# Substitutions in a minibinder against a DUF5348 domain-containing protein

The target is a DUF5348 domain-containing protein from Bacillales.

Target sequence: MKIRRVPLFYDKEQDRWCADIDGCSYGLHCGEVFRLHIGKQGFDCRLEMDTSWYIITEGGRFTLREHQRYLVSL

Starting binder sequence: MDVEKYLKSLGVEFEAEEAIGAPGLYAFKLKDKKGKIIALFLEKSENEIDLVVIDNGKLKQYILDLSDEEDRKKFKEALKKAGIIEQ

Modelled complex:
Amino acid sequence: MKIRRVPLFYDKEQDRWCADIDGCSYGLHCGEVFRLHIGKQGFDCRLEMDTSWYIITEGGRFTLREHQRYLVSL
Amino acid sequence: MDVEKYLKSLGVEFEAEEAIGAPGLYAFKLKDKKGKIIALFLEKSENEIDLVVIDNGKLKQYILDLSDEEDRKKFKEALKKAGIIEQ
């Protein structure tokens, strides 16, 4: 079942990106796919980690910023 | 620099919130002329920013120093291409 339009945030203590699903943190893994939303537009992407966290999209790599909150669907 | 004042001087409509875990720095959601959010703007420091815009249906990311004239030109061109400001 898909989870729609939840916050994605960085947990610096665990070095993990987490989705906030109804107040509960759910940690994402490398290789996990999700949809990133900017406004009403969505972009399919895959979470990866090398020296830093990034996502792979159709348009290329996009570095995730630890101080930025993103809106995603899982 | 005063990023809110700069964005207003360019005619950019936006929503602002404090960046997570970075007191005094802000994250902005930038809007096109119809009021639709189409870009994310993060202050990384006083003048350095991370801009993510939708350009021709794809995400593009720019890391810019707004104290630098050439980076301000790149910033404005990116916003024009995304339909956030007019030429």

All structures, and every gain, loss or lack of change in binding, are computed estimates rather than measurements.

## D50E

In this model, D50E appears to leave the binder far worse at binding the target than the starting design. D50, on binder strand 4, lies against target R65 and forms a salt bridge with it. Glutamate keeps the charge but adds a methylene, which may spoil the spacing of the pair. The mutant cannot be placed reliably on the target, so its contacts are unknown, and D50 stays.

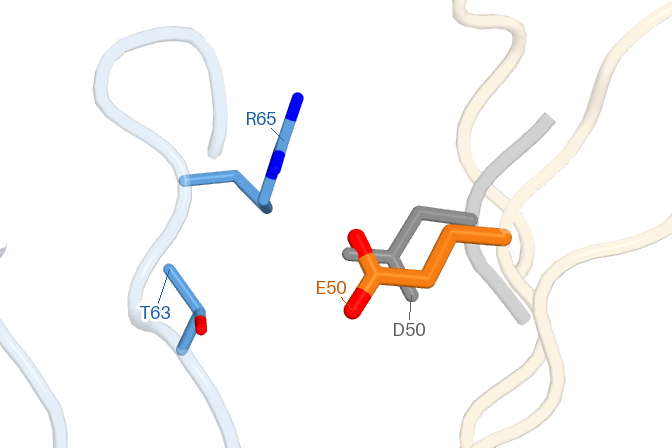
D50E beside target T63 and R65, with the old side chain in gray, the new one in orange and target residues in blue. These views use one predicted model apiece and draw its polar contacts as dashes; the discussion ignores those that don't recur across predictions.

## I20T, G57V and L59M

With I20T, G57V and L59M, predicted binding is much looser than for the best design so far. Binder loop residue I20 hydrogen-bonds through its backbone to target H67 and rests against H67 and R69. Binder G57 only grazes target F43, while L59, on strand 5, meets target I38, F43 and F62. The mutant has no dependable bound structure, and no single substitution can be blamed. None is kept.

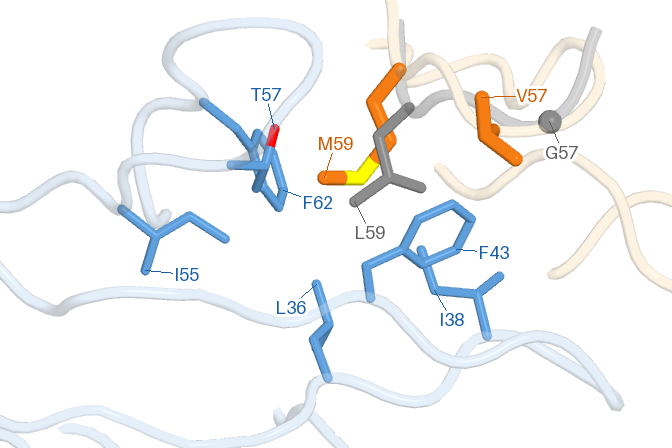
L59M and G57V, with target residues including I38, F43 and F62.

## L40F

If we introduce L40F, we expect looser binding. L40, on binder strand 3, contacts target I38 and Y70. Phenylalanine keeps both and also reaches target Q68, but binder I37 loses its contact with target G39. The larger ring may displace the neighboring loop, costing more than the added contact provides. Leucine is retained.

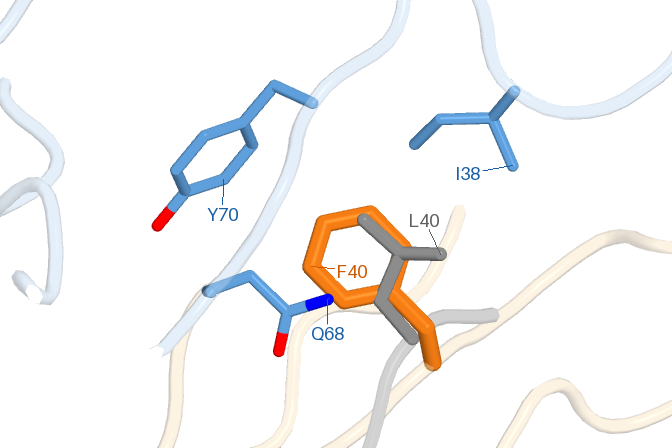
L40F with target I38, Q68 and Y70.

## L59P

The model's result for L59P is impaired binding to the target. Proline still touches target F43 and F62 but trades target I38 for T57, and binder L40 loses target Y70. Because proline lacks an amide hydrogen and restricts the backbone, it may distort strand 5 as well as cover the hydrophobic surface less fully. The substitution is dropped.

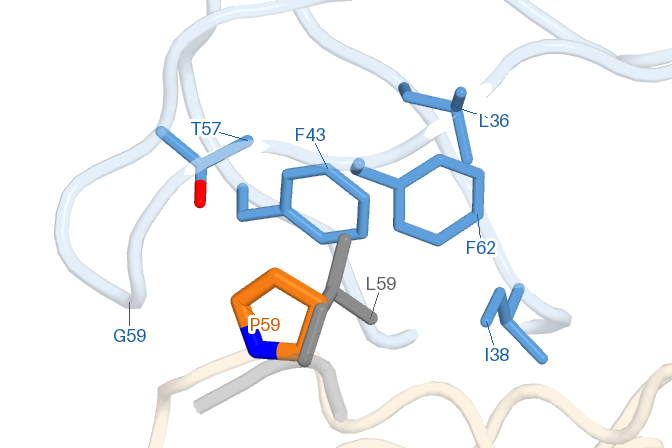
L59P with target residues including I38, F43, T57 and F62.

## V52T

Our model suggests that V52T does not appreciably affect recognition of the target. Threonine has nearly the shape of valine, which probably explains why this strand 4 position still meets target F62. Elsewhere, binder I63 gains contact with target R65, while binder K58 and L59 lose target E58 and F62, respectively. The starting sequence remains the best design so far.

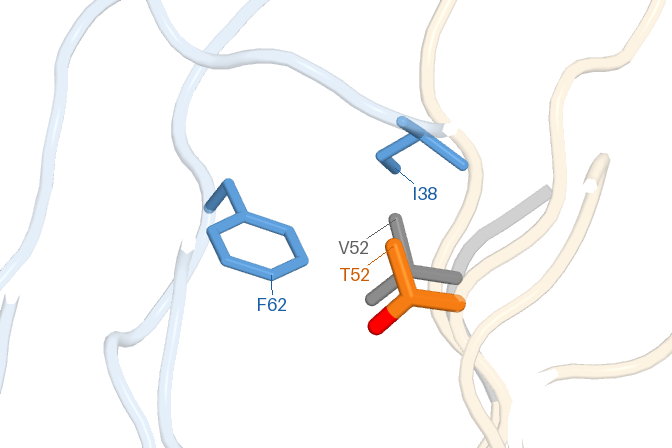
V52T with target I38 and F62.

## L42W, K44W and Q61W

Together, L42W, K44W and Q61W appear in this model to leave the binder far worse at binding. Binder L42 normally lies against target R65, H67 and Q68, and binder K44 sits near the like charge of R65. Binder Q61 contacts target F62 and T63 and hydrogen-bonds to the T63 backbone. Three indole rings may overcrowd this surface, but no reliable complex emerges to show it. All three are discarded.

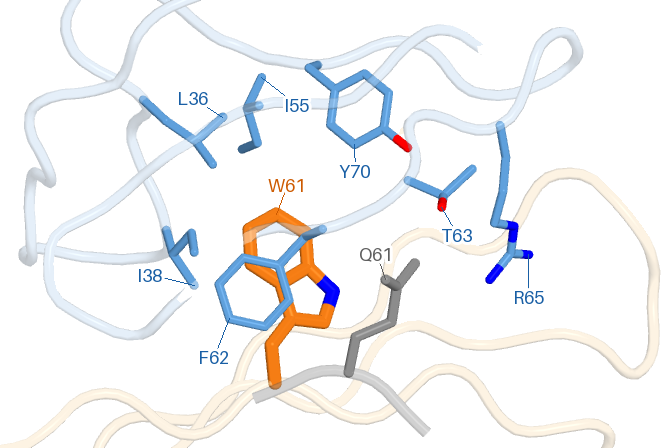
Q61W with target residues including F62, T63 and R65.

## L59Y

The L59Y mutant is predicted to bind much more loosely than the best design so far. Its position on the target is uncertain, so only the original leucine contacts offer a guide. The nonpolar patch of target I38, F43 and F62 may have little room for a long, rigid ring ending in a hydroxyl. L59 stays.

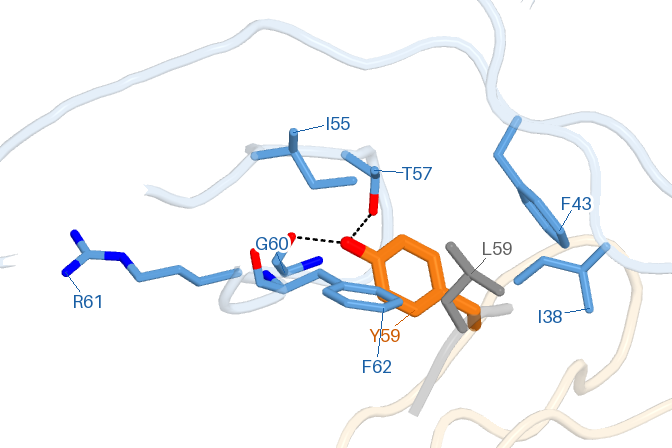
L59Y with target residues including I38, F43 and F62.

## I20H, L42Y and I63W

If we introduce I20H, L42Y and I63W, we see much looser predicted binding. Binder I20 and L42 both engage the target loop around H67, whereas binder I63 only brushes target R65. Replacing all three aliphatic side chains with rings could disrupt the fit to that loop, although the mutant yields no trustworthy bound arrangement and the effects cannot be separated. It is not carried forward.

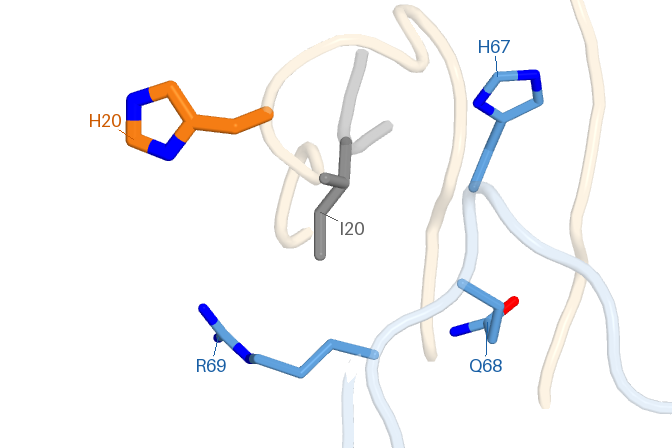
I20H laid onto the earlier design's pose, with target H67, Q68 and R69.

## V52A, L59K and I63R

For V52A, L59K and I63R, the model gives severely impaired binding. The new contacts cannot be assigned, but each substitution has a plausible cost. Alanine offers target F62 less surface than valine, lysine brings a charge to the hydrophobic patch that held L59, and arginine adds positive charge near target R65. Which matters most is unresolved, and none is kept.

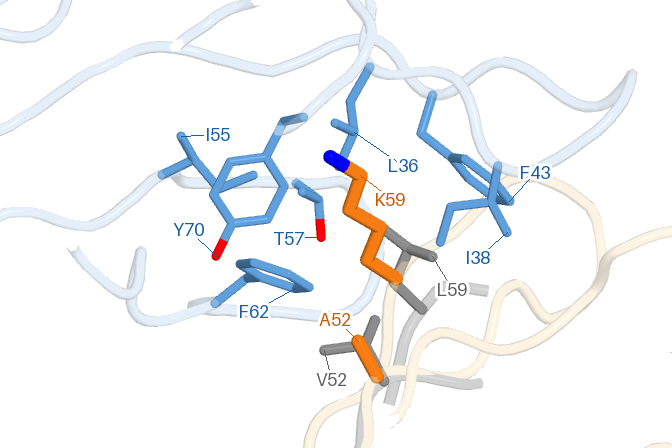
L59K and V52A laid onto the earlier design's pose, with target residues including I38, F43 and F62.

## A27L, L40H and I54V

Our model suggests that combining A27L, L40H and I54V hinders recognition of the target. On binder strand 2, L27 makes fuller contact with target Q68 than alanine does. However, binder H40 loses target Y70, binder V54 keeps target Q41 and F43 but loses target I38, and binder L42 loses Q68. Poorer hydrophobic coverage probably outweighs the gain, and the starting design stands.

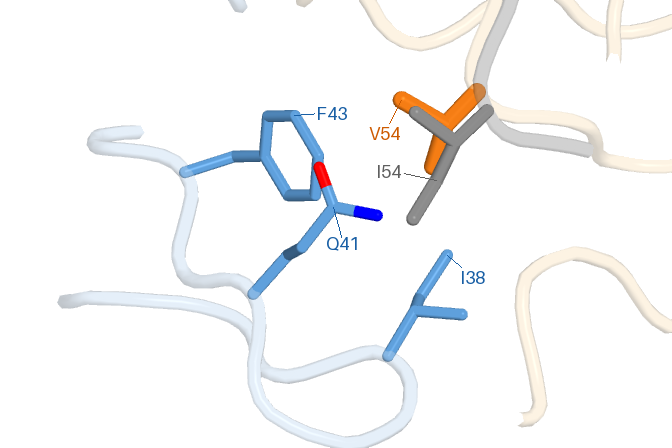
I54V with target I38, Q41 and F43.

## F41I

With F41I, predicted binding is tighter than for the best design so far. Position 41 lies on binder strand 3, between L40 and L42, and either side chain makes only marginal contact with target Q68. The contacts do not explain the improvement, though an effect on how the strand sits within the binder is possible. F41I is carried forward.

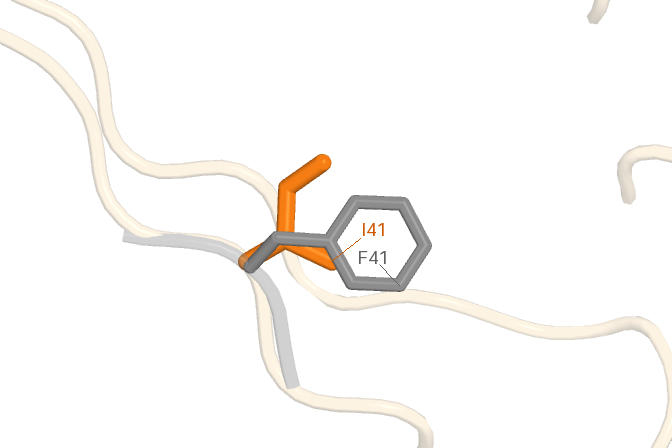
F41I, with no target residue close enough to be drawn.

## L42E

If we add L42E to the F41I design, we expect much looser binding. Glutamate preserves the contacts with target R65, H67 and Q68 and even adds a hydrogen bond to the H67 backbone. A likely explanation is that stripping water from a carboxylate costs more than this bond repays, despite the nearby arginine. L42 is retained.

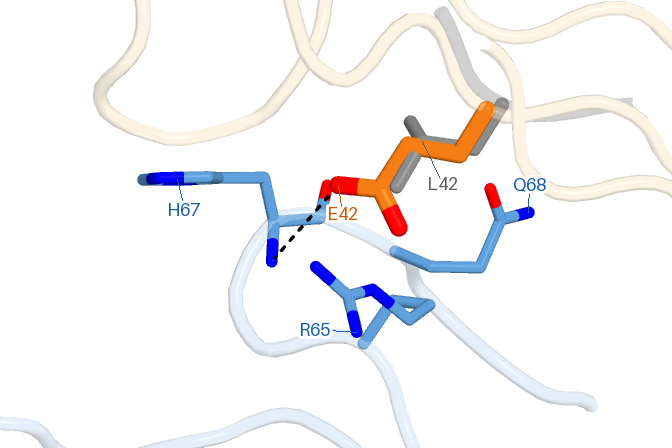
L42E with target R65, H67 and Q68.

## K60Y

The computed result for K60Y is strongly impaired binding. At this strand 5 position, lysine and tyrosine alike only skim target G59. The differences appear elsewhere: binder K36 gains contact with target Q41, but binder I20 and L42 no longer nestle against target H67. That suggests an indirect shift at the H67 loop, by a route the contacts do not reveal. K60 stays.

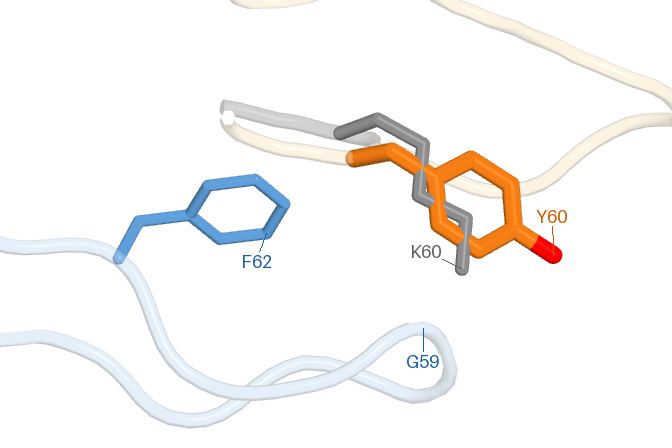
K60Y with target G59 and F62.

## L42A

Our model suggests that L42A hinders recognition of the target. Alanine still touches target R65 but falls short of H67 and Q68. Taken with L42E, this implies that the position needs both reach and nonpolar character, and that a misplaced charge costs more than a shortened side chain. The substitution is dropped.

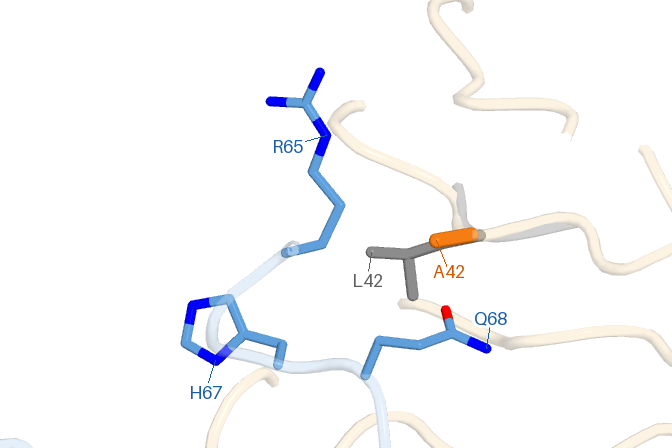
L42A with target R65, H67 and Q68.

## K36D

In this model, K36D appears to leave the binder better at binding the target. K36, in a binder loop, has no persistent target contact, whereas aspartate lies against target K40 and forms a salt bridge with it. Reversing the charge probably turns an idle position into a source of attraction. K36D joins F41I in the best design so far.

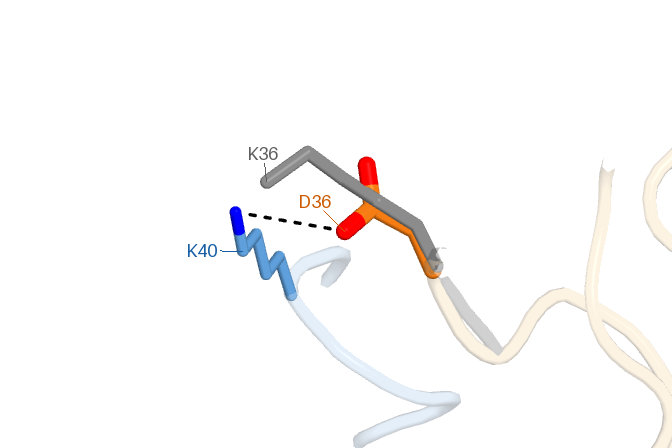
K36D with target K40.

## D50E in the K36D and F41I background

In this background, the D50E mutant is predicted to bind more loosely than the best design so far. Glutamate keeps both the contact and the salt bridge with target R65, but binder K58 loses target E58. The longer side chain may preserve the ion pair only at some cost to the surrounding fit. Aspartate is favored in both backgrounds and is retained.

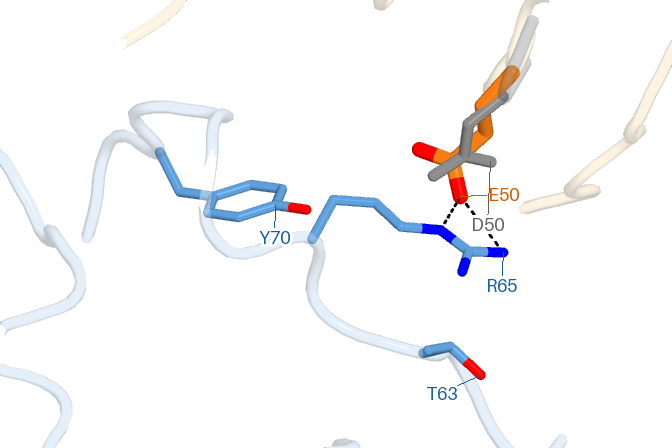
D50E with target T63, R65 and Y70.

## A39S, D50S and I54V

If we introduce A39S, D50S and I54V, computed binding becomes much looser. Binder position 39 scarcely meets target I38 as either alanine or serine. Binder S50 still touches target R65 but loses the salt bridge, while binder K44 comes into contact with that arginine. Binder V54 again loses target I38. Uncompensated positive charge and thinner hydrophobic contact may both contribute, and the mutant is discarded.

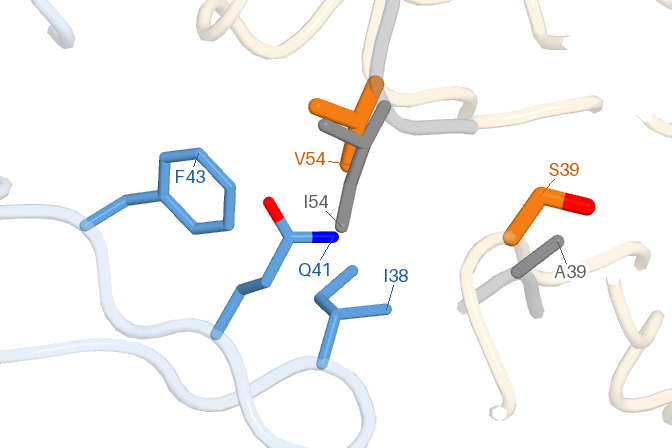
I54V and A39S with target I38, Q41 and F43.

## I38V, K44L and I63V

For the binder substitutions I38V, K44L and I63V, the model gives improved binding. Binder K44 holds a positive charge near target R65; leucine removes that charge and settles against the arginine. Binder V38 keeps a slight contact with target I38 but no longer grazes target Q41, and binder position 63 remains marginal to R65. Relief of repulsion at position 44 is a plausible explanation, but no mutant isolates it. All three are carried forward.

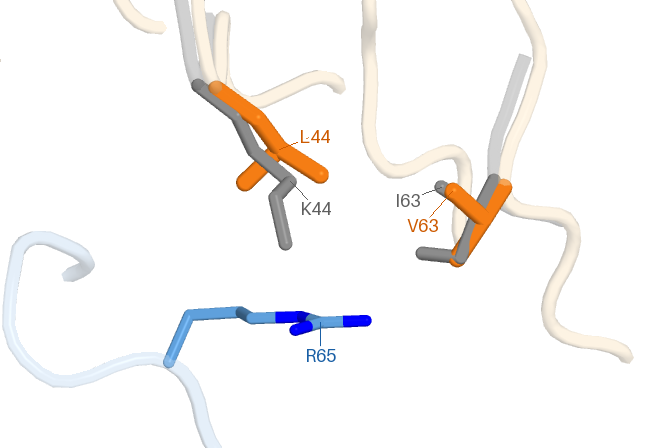
K44L and I63V with target R65.

## V52R

Our model suggests that V52R greatly hinders recognition of the target. Binder V52 sits against target F62, and with arginine there, no reliable complex is obtained. Since the similarly sized threonine is tolerated, the length and charge of arginine are the likely difficulties. V52 stays.

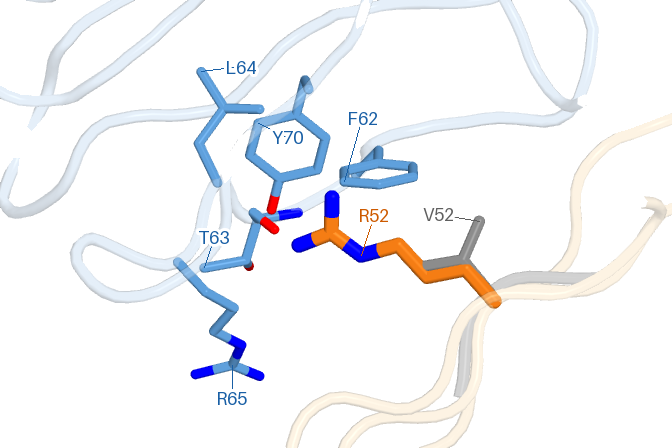
V52R laid onto the earlier design's pose, with target residues including F62, T63 and R65.

## The resulting design

The best design overall carries K36D, I38V, F41I, K44L and I63V. It is predicted to bind far better than the starting design, and its interface is modelled with confidence.

Final binder sequence: MDVEKYLKSLGVEFEAEEAIGAPGLYAFKLKDKKGDIVALILELSENEIDLVVIDNGKLKQYVLDLSDEEDRKKFKEALKKAGIIEQ

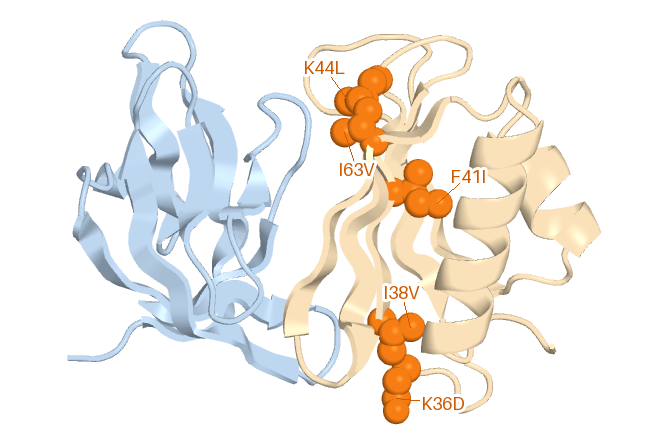
The final complex, with the target in pale blue, the binder in pale orange and side chains that differ from the start as orange spheres.

## What this target wants from a binder

The predictions favor moderately sized aliphatic side chains over the target's hydrophobic strand surface. Binder L40 covers target I38 and Y70, I54 meets target I38, Q41 and F43, L59 meets target F43 and F62, and V52 rests on target F62, where threonine also serves. Alongside them, binder Q61 hydrogen-bonds to the target T63 backbone, binder K58 contacts target E58 and G59, and binder I37 contacts target G39.

At the target loop from R65 to R69, the favored binder keeps the backbone hydrogen bonds of I20 to target H67, with A22 beside that histidine and L42 spanning target R65, H67 and Q68. The target's basic residues are best met with aspartate, at binder position 50 for R65 and position 36 for K40. A nonpolar residue at binder position 44 also appears to suit R65, although that evidence comes from a combined mutant.

The predictions disfavor aromatic rings at binder positions 40 and 59, proline at 59, arginine at 52, glutamate or alanine at 42, and a longer acid at 50. Positions with little direct contact matter too: isoleucine is favored over phenylalanine at 41, and lysine over tyrosine at 60. An added contact or hydrogen bond does not by itself improve predicted binding, so each substitution is best judged across the whole interface.